# Mutating a minibinder against a DUF2283 domain-containing protein

Target, a DUF2283 domain-containing protein: MQVEYDKKNKQLVIRIPVNDPLEPSASRKTLVVASSHGNKVFNDVQFNGQPLTVGVNAYIKPAAAAA

Starting binder: DNGLMKKVPFMDPLEKAQLRSIIKRFKKDLKAAKKKSKKATADVVEDYSLKLDSMFYMVVGGLKEEGKLTPKLLKRIIKVQDLFVAELIRMAKQ

A model of the two together, with the target as the first chain:
Amino acid sequence: MQVEYDKKNKQLVIRIPVNDPLEPSASRKTLVVASSHGNKVFNDVQFNGQPLTVGVNAYIKPAAAAA
Amino acid sequence: DNGLMKKVPFMDPLEKAQLRSIIKRFKKDLKAAKKKSKKATADVVEDYSLKLDSMFYMVVGGLKEEGKLTPKLLKRIIKVQDLFVAELIRMAKQ
Repeated sequence: MQVEYDKKNKQLVIRIPVNDPLEPSASRKTLVVASSHGNKVFNDVQFNGQPLTVGVNAYIKPAAAAA
Repeated sequence: DNGLMKKVPFMDPLEKAQLRSIIKRFKKDLKAAKKKSKKATADVVEDYSLKLDSMFYMVVGGLKEEGKLTPKLLKRIIKVQDLFVAELIRMAKQ
């Protein structure tokens, strides 16, 4: 996972690989499209002089995947 | 808060704070949904059940990467997640 802070546009840019195939959660309530698998510290990405911590979990409902 | 936060010793302080935030937002959204309809209430419960699933997936992922995830611990985490979902449902019925 790559993280950039675009201060000028007040944006975070996050690039994360998409799972292929999608991974069901243990409860099977979600199909995980992409995940950081926890919170990650980015010492090279500073916000107000502090390293940024980022966690991402992108998912869909299994019923939405049936189409 | 019926003591469920005592059942997540496997979470670090950031994860516990995120879980508390999810529950706090659930209570706010639930209150608003109850004024609208039974369907809106059920939708809030489902939405936050997915948010909990997403959070617990991240917790499990972090433990696995740290080499701390055993089959026994995973089964316990799943049971604890079910307890949190049951608590959402209980609050919705009040």

All structures and outcomes are computed, not measured, with each effect judged by comparing predicted interfaces.

## 1. Binder Glu65 to asparagine

The mutant with asparagine in place of Glu65 shows no predicted gain or loss in binding. This helix 2 position trades a salt bridge with target Lys40 for a hydrogen bond to the backbone of target His37. The starting design remains the incumbent.

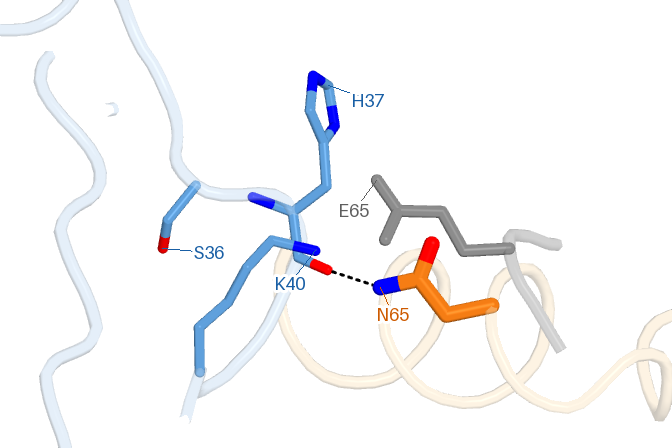
Asparagine (orange) in place of binder Glu65 (gray), with target Ser36, His37 and Lys40 (blue). Throughout, dashed lines are the polar contacts of just the one model drawn; only those that persist from model to model count as bonds in the text.

## 2. Binder Glu65 to glycine

With glycine in place of Glu65, modelled affinity matches the incumbent's. The salt bridge to target Lys40 disappears and no stable contact replaces it, suggesting that the bridge is dispensable. Glu65 stays.

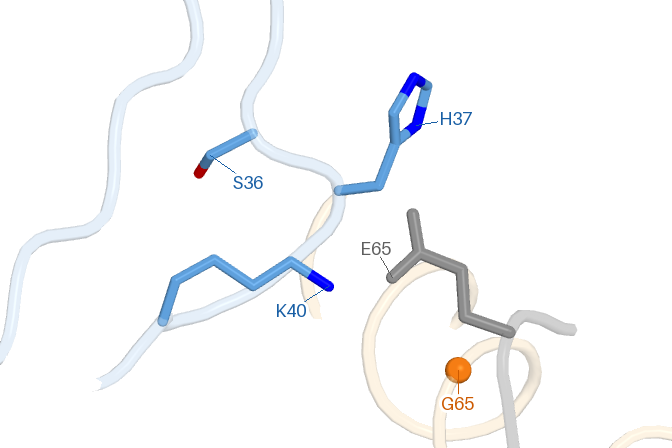
Glycine in place of binder Glu65, with target Ser36, His37 and Lys40.

## 3. Binder Asp53 to leucine

Leucine in place of Asp53 computes as negative for binding. The aspartate, on helix 2, hydrogen-bonds to Ser25, Ser27 and Thr30 in a target loop and rests against Lys29 and Thr30. Leucine cannot accept hydrogen bonds, which may be why the mutant has no reliable placement.

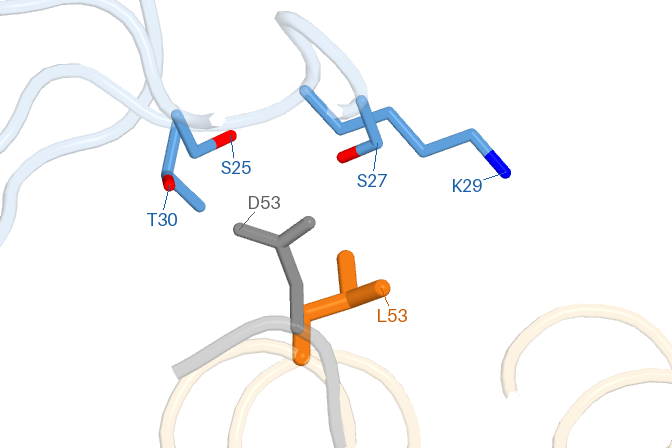
Leucine in place of binder Asp53, with target Ser25, Ser27, Lys29 and Thr30.

## 4. Binder Tyr57 to asparagine

With asparagine in place of Tyr57, the binder is expected to gain affinity over the incumbent. The helix 2 tyrosine hydrogen-bonds to target Glu23 and lies against Glu23, Ser25, Val32, Ser35 and His37.

Asparagine still touches Ser25 and hydrogen-bonds to the target's Ala26 backbone and the target's own Asn57. Binder Val60 now meets target Ala26, and binder Glu65 meets target His37, so the shorter side chain may let the helix settle closer. This mutant becomes the incumbent.

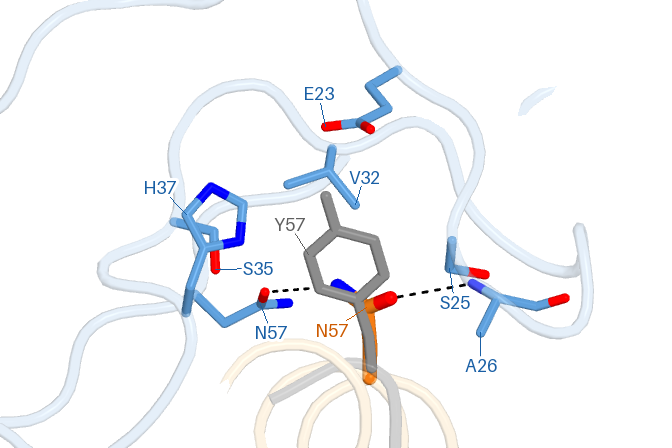
Asparagine in place of binder Tyr57, with target Glu23, Ser25, Ala26, His37 and Asn57.

## 5. Binder Ser54 to isoleucine

Given isoleucine in place of Ser54, affinity is predicted to fall sharply. The helix 2 serine hydrogen-bonds to target Asn57 and sits against target Tyr59. The mutant yields no trustworthy complex, perhaps because a branched hydrocarbon crowds this small polar site.

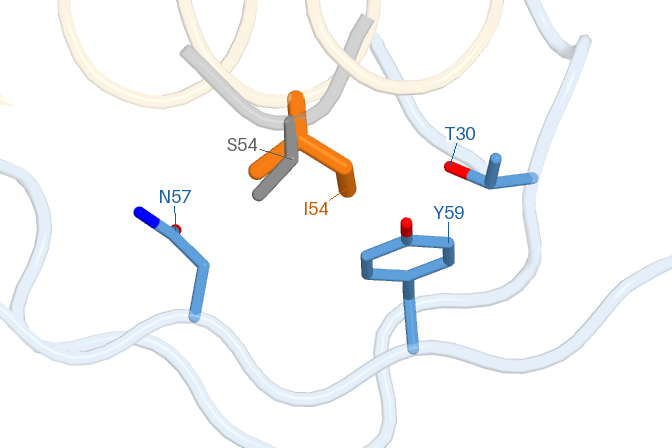
Isoleucine in place of binder Ser54, with target Thr30, Asn57 and Tyr59.

## 6. Binder Asp82 to glutamate

The mutant with glutamate in place of Asp82 neither gains nor loses predicted affinity, and is set aside. The helix 3 aspartate only grazes target Lys29, and glutamate finds no lasting partner. Binder Glu46 also loses its salt bridge with target Lys61, at no apparent cost.

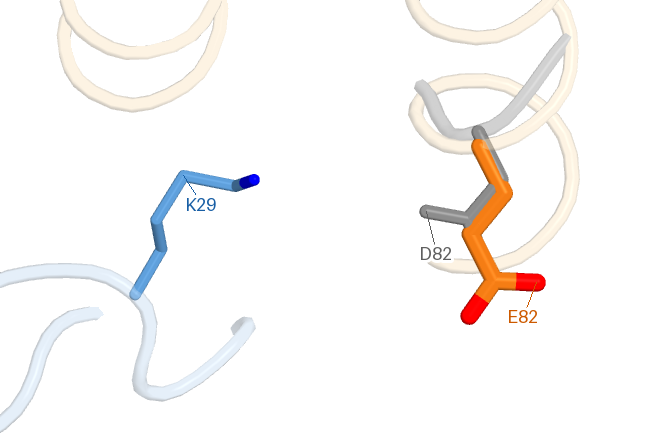
Glutamate in place of binder Asp82, with target Lys29.

## 7. Binder Asp53 to phenylalanine

With phenylalanine in place of Asp53, modelled affinity drops far below the incumbent's. The binder's placement becomes uncertain. A bulky ring presumably cannot satisfy the target hydroxyls around the aspartate, on Ser25, Ser27 and Thr30.

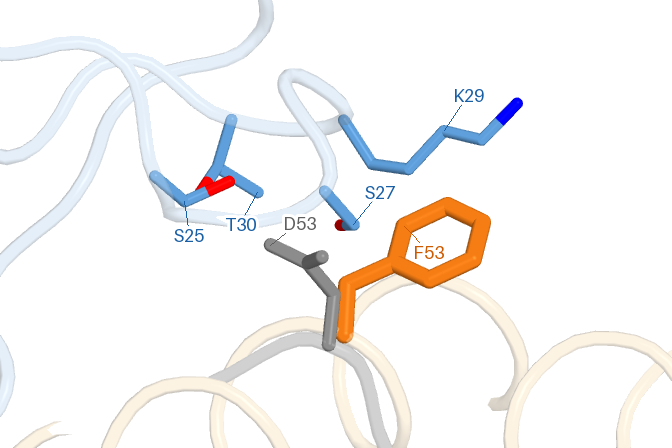
Phenylalanine in place of binder Asp53, with target Ser25, Ser27, Lys29 and Thr30.

## 8. Binder Gln81 to tyrosine

Tyrosine in place of Gln81 computes as flat for binding, so the incumbent stands. On helix 3, a hydrogen bond to target Ser27 gives way to packing against that residue. The bridge between binder Glu46 and target Lys61 again lapses.

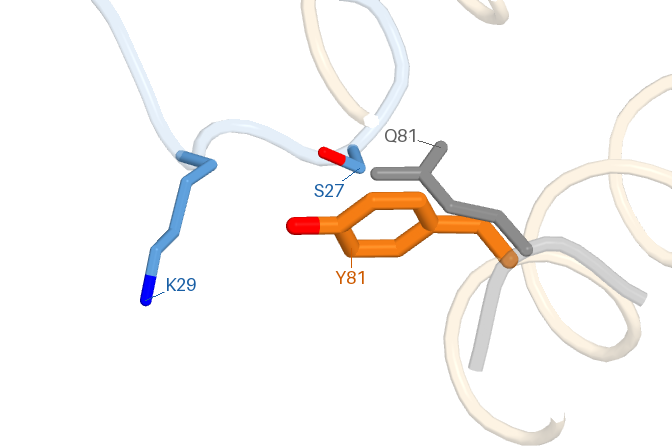
Tyrosine in place of binder Gln81, with target Ser27 and Lys29.

## 9. Binder Val60 to tryptophan

With tryptophan in place of Val60, the binder is expected to lose much of the incumbent's affinity. The helix 2 valine nestles against target Ala26, where an indole probably lacks room, though the mutant complex is too uncertain to confirm this.

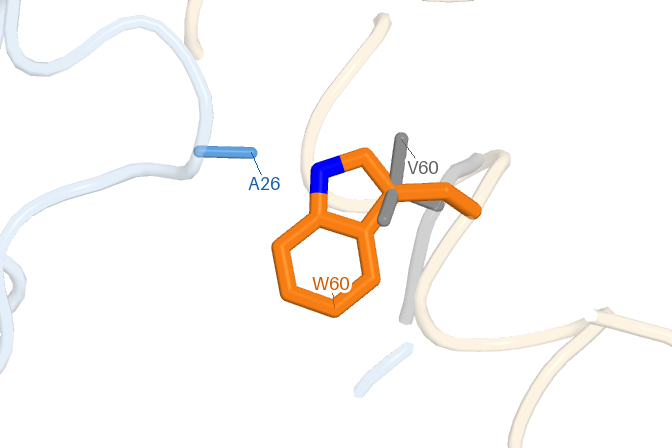
Tryptophan in place of binder Val60, with target Ala26.

## 10. Binder Asp53 to isoleucine

Given isoleucine in place of Asp53, predicted affinity falls steeply, and no dependable binding geometry emerges. As with leucine and phenylalanine, the likely cause is losing the hydrogen bonds to target Ser25, Ser27 and Thr30.

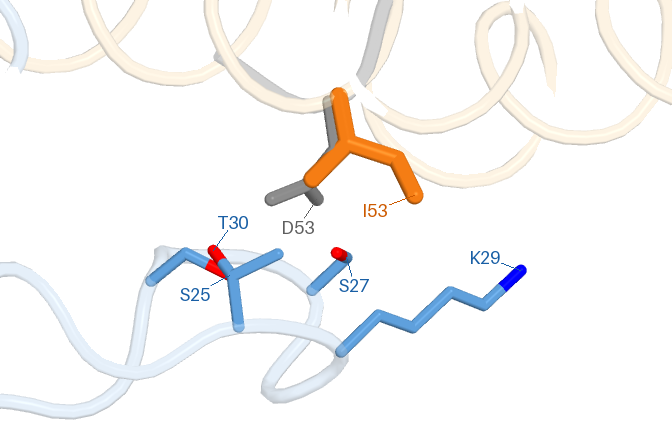
Isoleucine in place of binder Asp53, with target Ser25, Ser27, Lys29 and Thr30.

## 11. Binder Ser49 to aspartate

The mutant with aspartate in place of Ser49 is a keeper, predicted to bind better. Serine only brushes target Lys29 from helix 2, whereas aspartate lies against it and forms a salt bridge. That charge pairing plausibly gives the new incumbent its advantage.

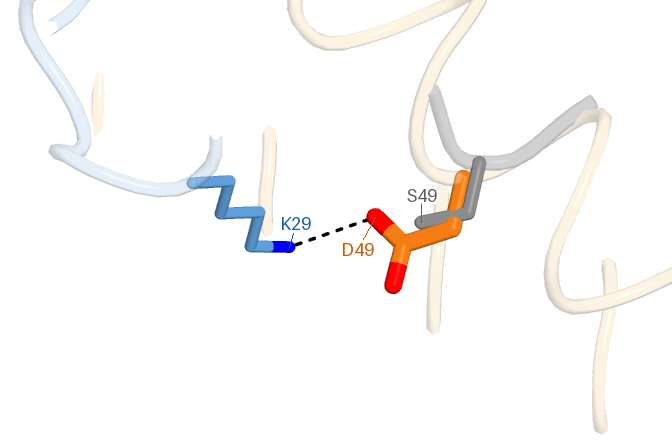
Aspartate in place of binder Ser49, with target Lys29.

## 12. Binder Met58 to threonine

With threonine in place of Met58, computed affinity is far lower than the incumbent's. Methionine reaches from helix 2 across target loop residues His37 and Gly38 and strand residues Gly55, Val56 and Asn57. Threonine retains only Gly38 and seems too short to cover this surface. The hydrogen bond between binder Asn57 and target Asn57 also goes.

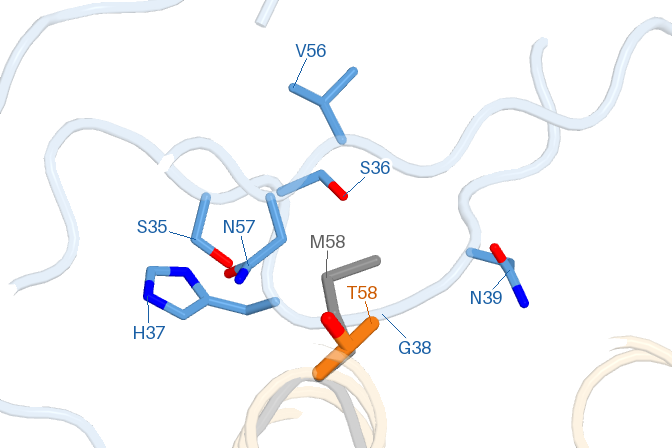
Threonine in place of binder Met58, with target His37, Gly38, Val56 and Asn57.

## 13. Binder Leu50 to tyrosine

Tyrosine in place of Leu50 computes as positive for binding and is carried forward. The helix 2 leucine contacts target Tyr59 and Lys61. Tyrosine preserves these contacts and adds target Thr30, suggesting that its broad ring covers the patch more fully.

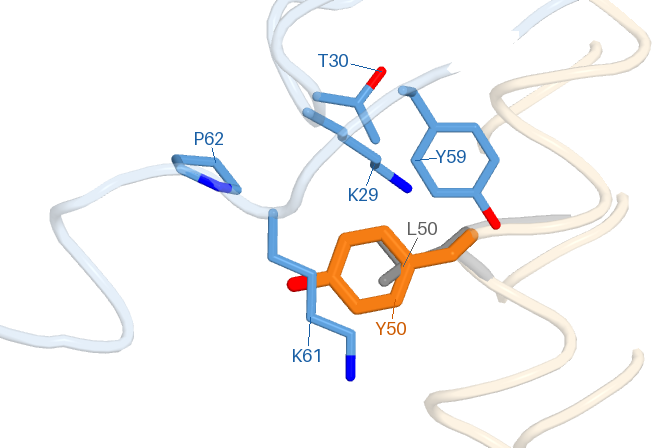
Tyrosine in place of binder Leu50, with target Thr30, Tyr59 and Lys61.

## 14. Binder Gln81 to serine

With serine in place of Gln81, expected affinity is level with the incumbent's. Serine, like glutamine, hydrogen-bonds to target Ser27. Binder Ile78 gains contact with target Ala26 while binder Asp53 loses its bond to target Ser27, changes that may cancel. Gln81 stays.

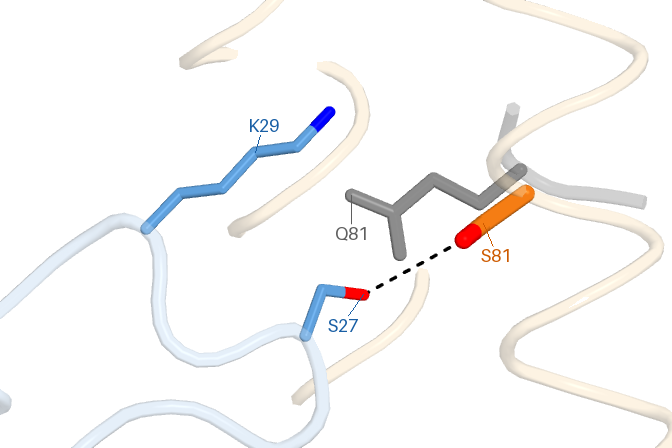
Serine in place of binder Gln81, with target Ser27 and Lys29.

## 15. Binder Ile78 to glutamate

Given glutamate in place of Ile78, affinity is predicted to decrease. The helix 3 isoleucine skims target Ala26 and Ser27, and glutamate skims only Ala26. Such faint contacts do not explain the loss, although an unpaired charge here could be costly.

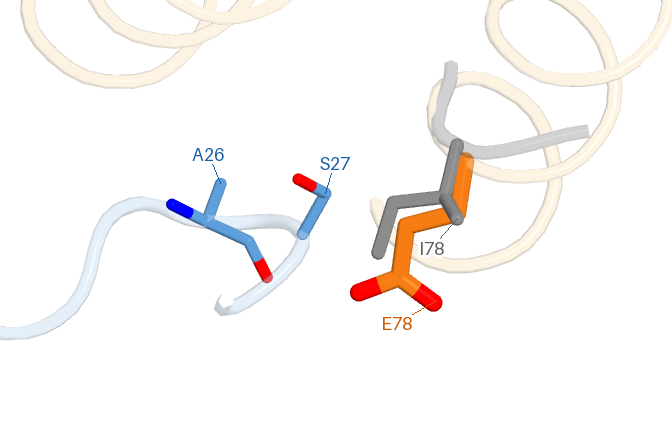
Glutamate in place of binder Ile78, with target Ala26 and Ser27.

## 16. Binder Ser54 to asparagine

The mutant with asparagine in place of Ser54 is dropped, with far weaker predicted binding. It keeps serine's contacts with target Asn57 and Tyr59, and even adds a hydrogen bond to that Asn57's backbone.

Elsewhere, binder Asn57 and Glu65 lose hydrogen bonds to target Asn57 and His37 respectively, and binder Met58 leaves target Val56. Together with the isoleucine result, this suggests that extra bulk here unseats the helix.

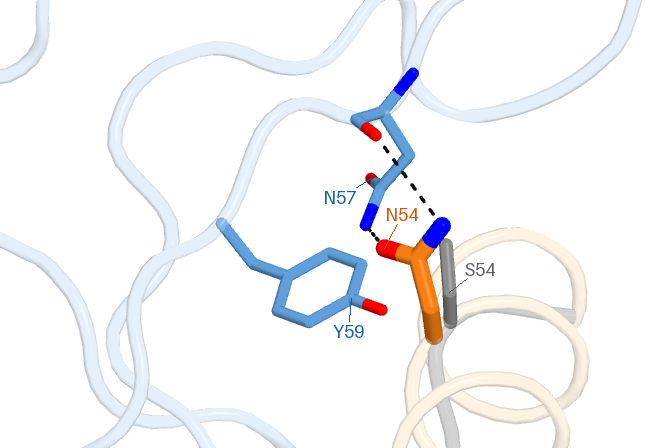
Asparagine in place of binder Ser54, with target Asn57 and Tyr59.

## 17. Binder Asp53 to threonine

With threonine in place of Asp53, modelled affinity sinks far beneath the incumbent's. Threonine rests against target Thr30 without aspartate's hydrogen bonds to Ser25, Ser27 and Thr30 or its contact with Lys29. Polarity alone seems insufficient, and this loop probably needs the carboxylate's shape and charge.

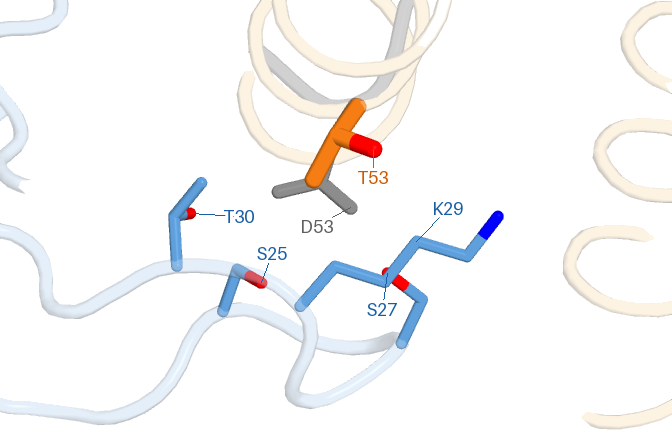
Threonine in place of binder Asp53, with target Ser25, Ser27, Lys29 and Thr30.

## 18. Binder Asn57 to serine

Serine in place of binder Asn57 computes as negative for binding. Hydrogen bonds to target Ala26 and Asn57 and packing against target Ser25 fade to glancing contacts, probably because serine lacks the reach. Binder Ile78 gains contact with target Ala26, without making up the difference.

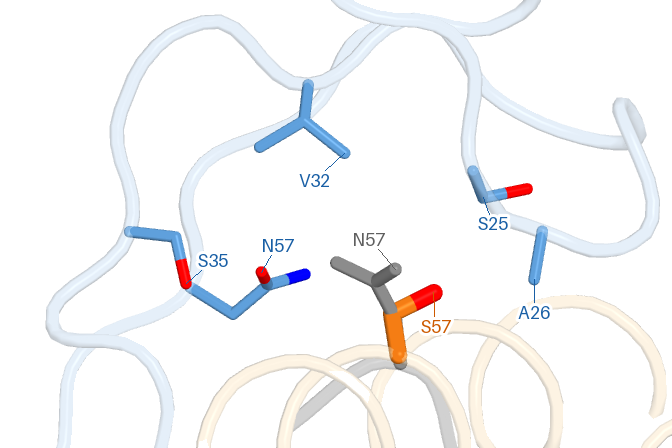
Serine in place of binder Asn57, with target Ser25, Ala26 and Asn57.

## 19. Binder Gly62 to alanine

With alanine in place of Gly62, the binder is expected to gain affinity over the incumbent, and the mutation is kept. Both residues make the same backbone-to-backbone hydrogen bond with target His37, so contacts do not explain the gain. Alanine's greater helix propensity may steady helix 2.

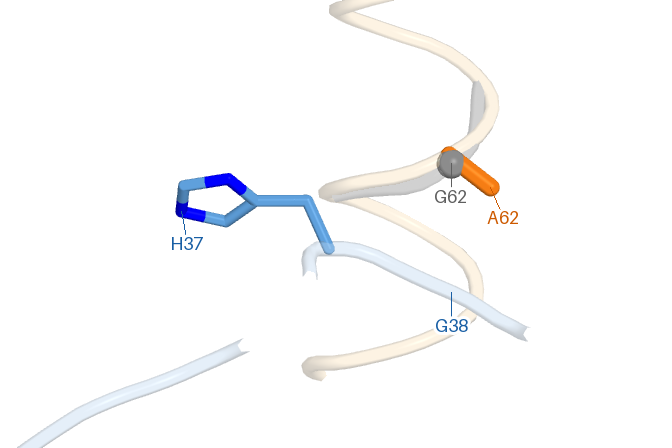
Alanine in place of binder Gly62, with target His37 and Gly38.

## What this target wants from a binder

The best design carries Asp49, Tyr50, Asn57 and Ala62. Its interface is confidently modelled, and its predicted binding is far better than the starting design's.

Final binder: DNGLMKKVPFMDPLEKAQLRSIIKRFKKDLKAAKKKSKKATADVVEDYDYKLDSMFNMVVGALKEEGKLTPKLLKRIIKVQDLFVAELIRMAKQ

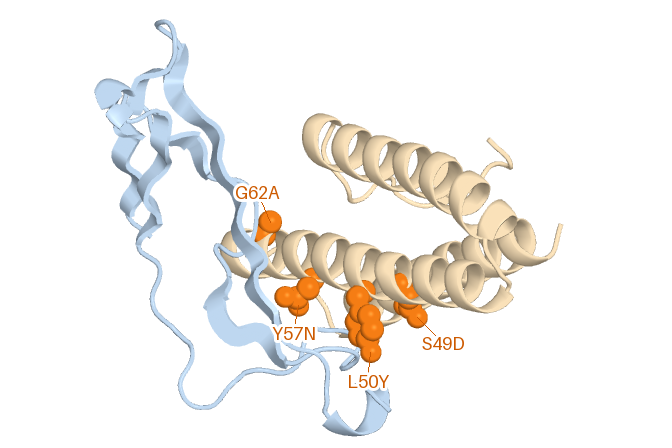
The final complex, with the target pale blue, the binder pale orange and mutated side chains as orange spheres.

The predictions favor an interface carried by binder helix 2. At its center are aspartate at 53 for the target's hydroxyl-rich loop, a small serine at 54 beside target Asn57 and Tyr59, asparagine at 57 linking target Ala26 and Asn57, and a long, flexible methionine at 58 spanning loop and strand.

Around these, they favor a negative charge at binder position 49 facing target Lys29, tyrosine at 50 over target Thr30, Tyr59 and Lys61, a compact valine at 60 against target Ala26, and alanine at 62 beside target His37. Binder positions 65, 81 and 82 tolerate the substitutions tried.

They argue against hydrophobic residues or threonine at binder position 53, added bulk at 54 or 60, serine or tyrosine at 57, a short side chain at 58, and glutamate at 78.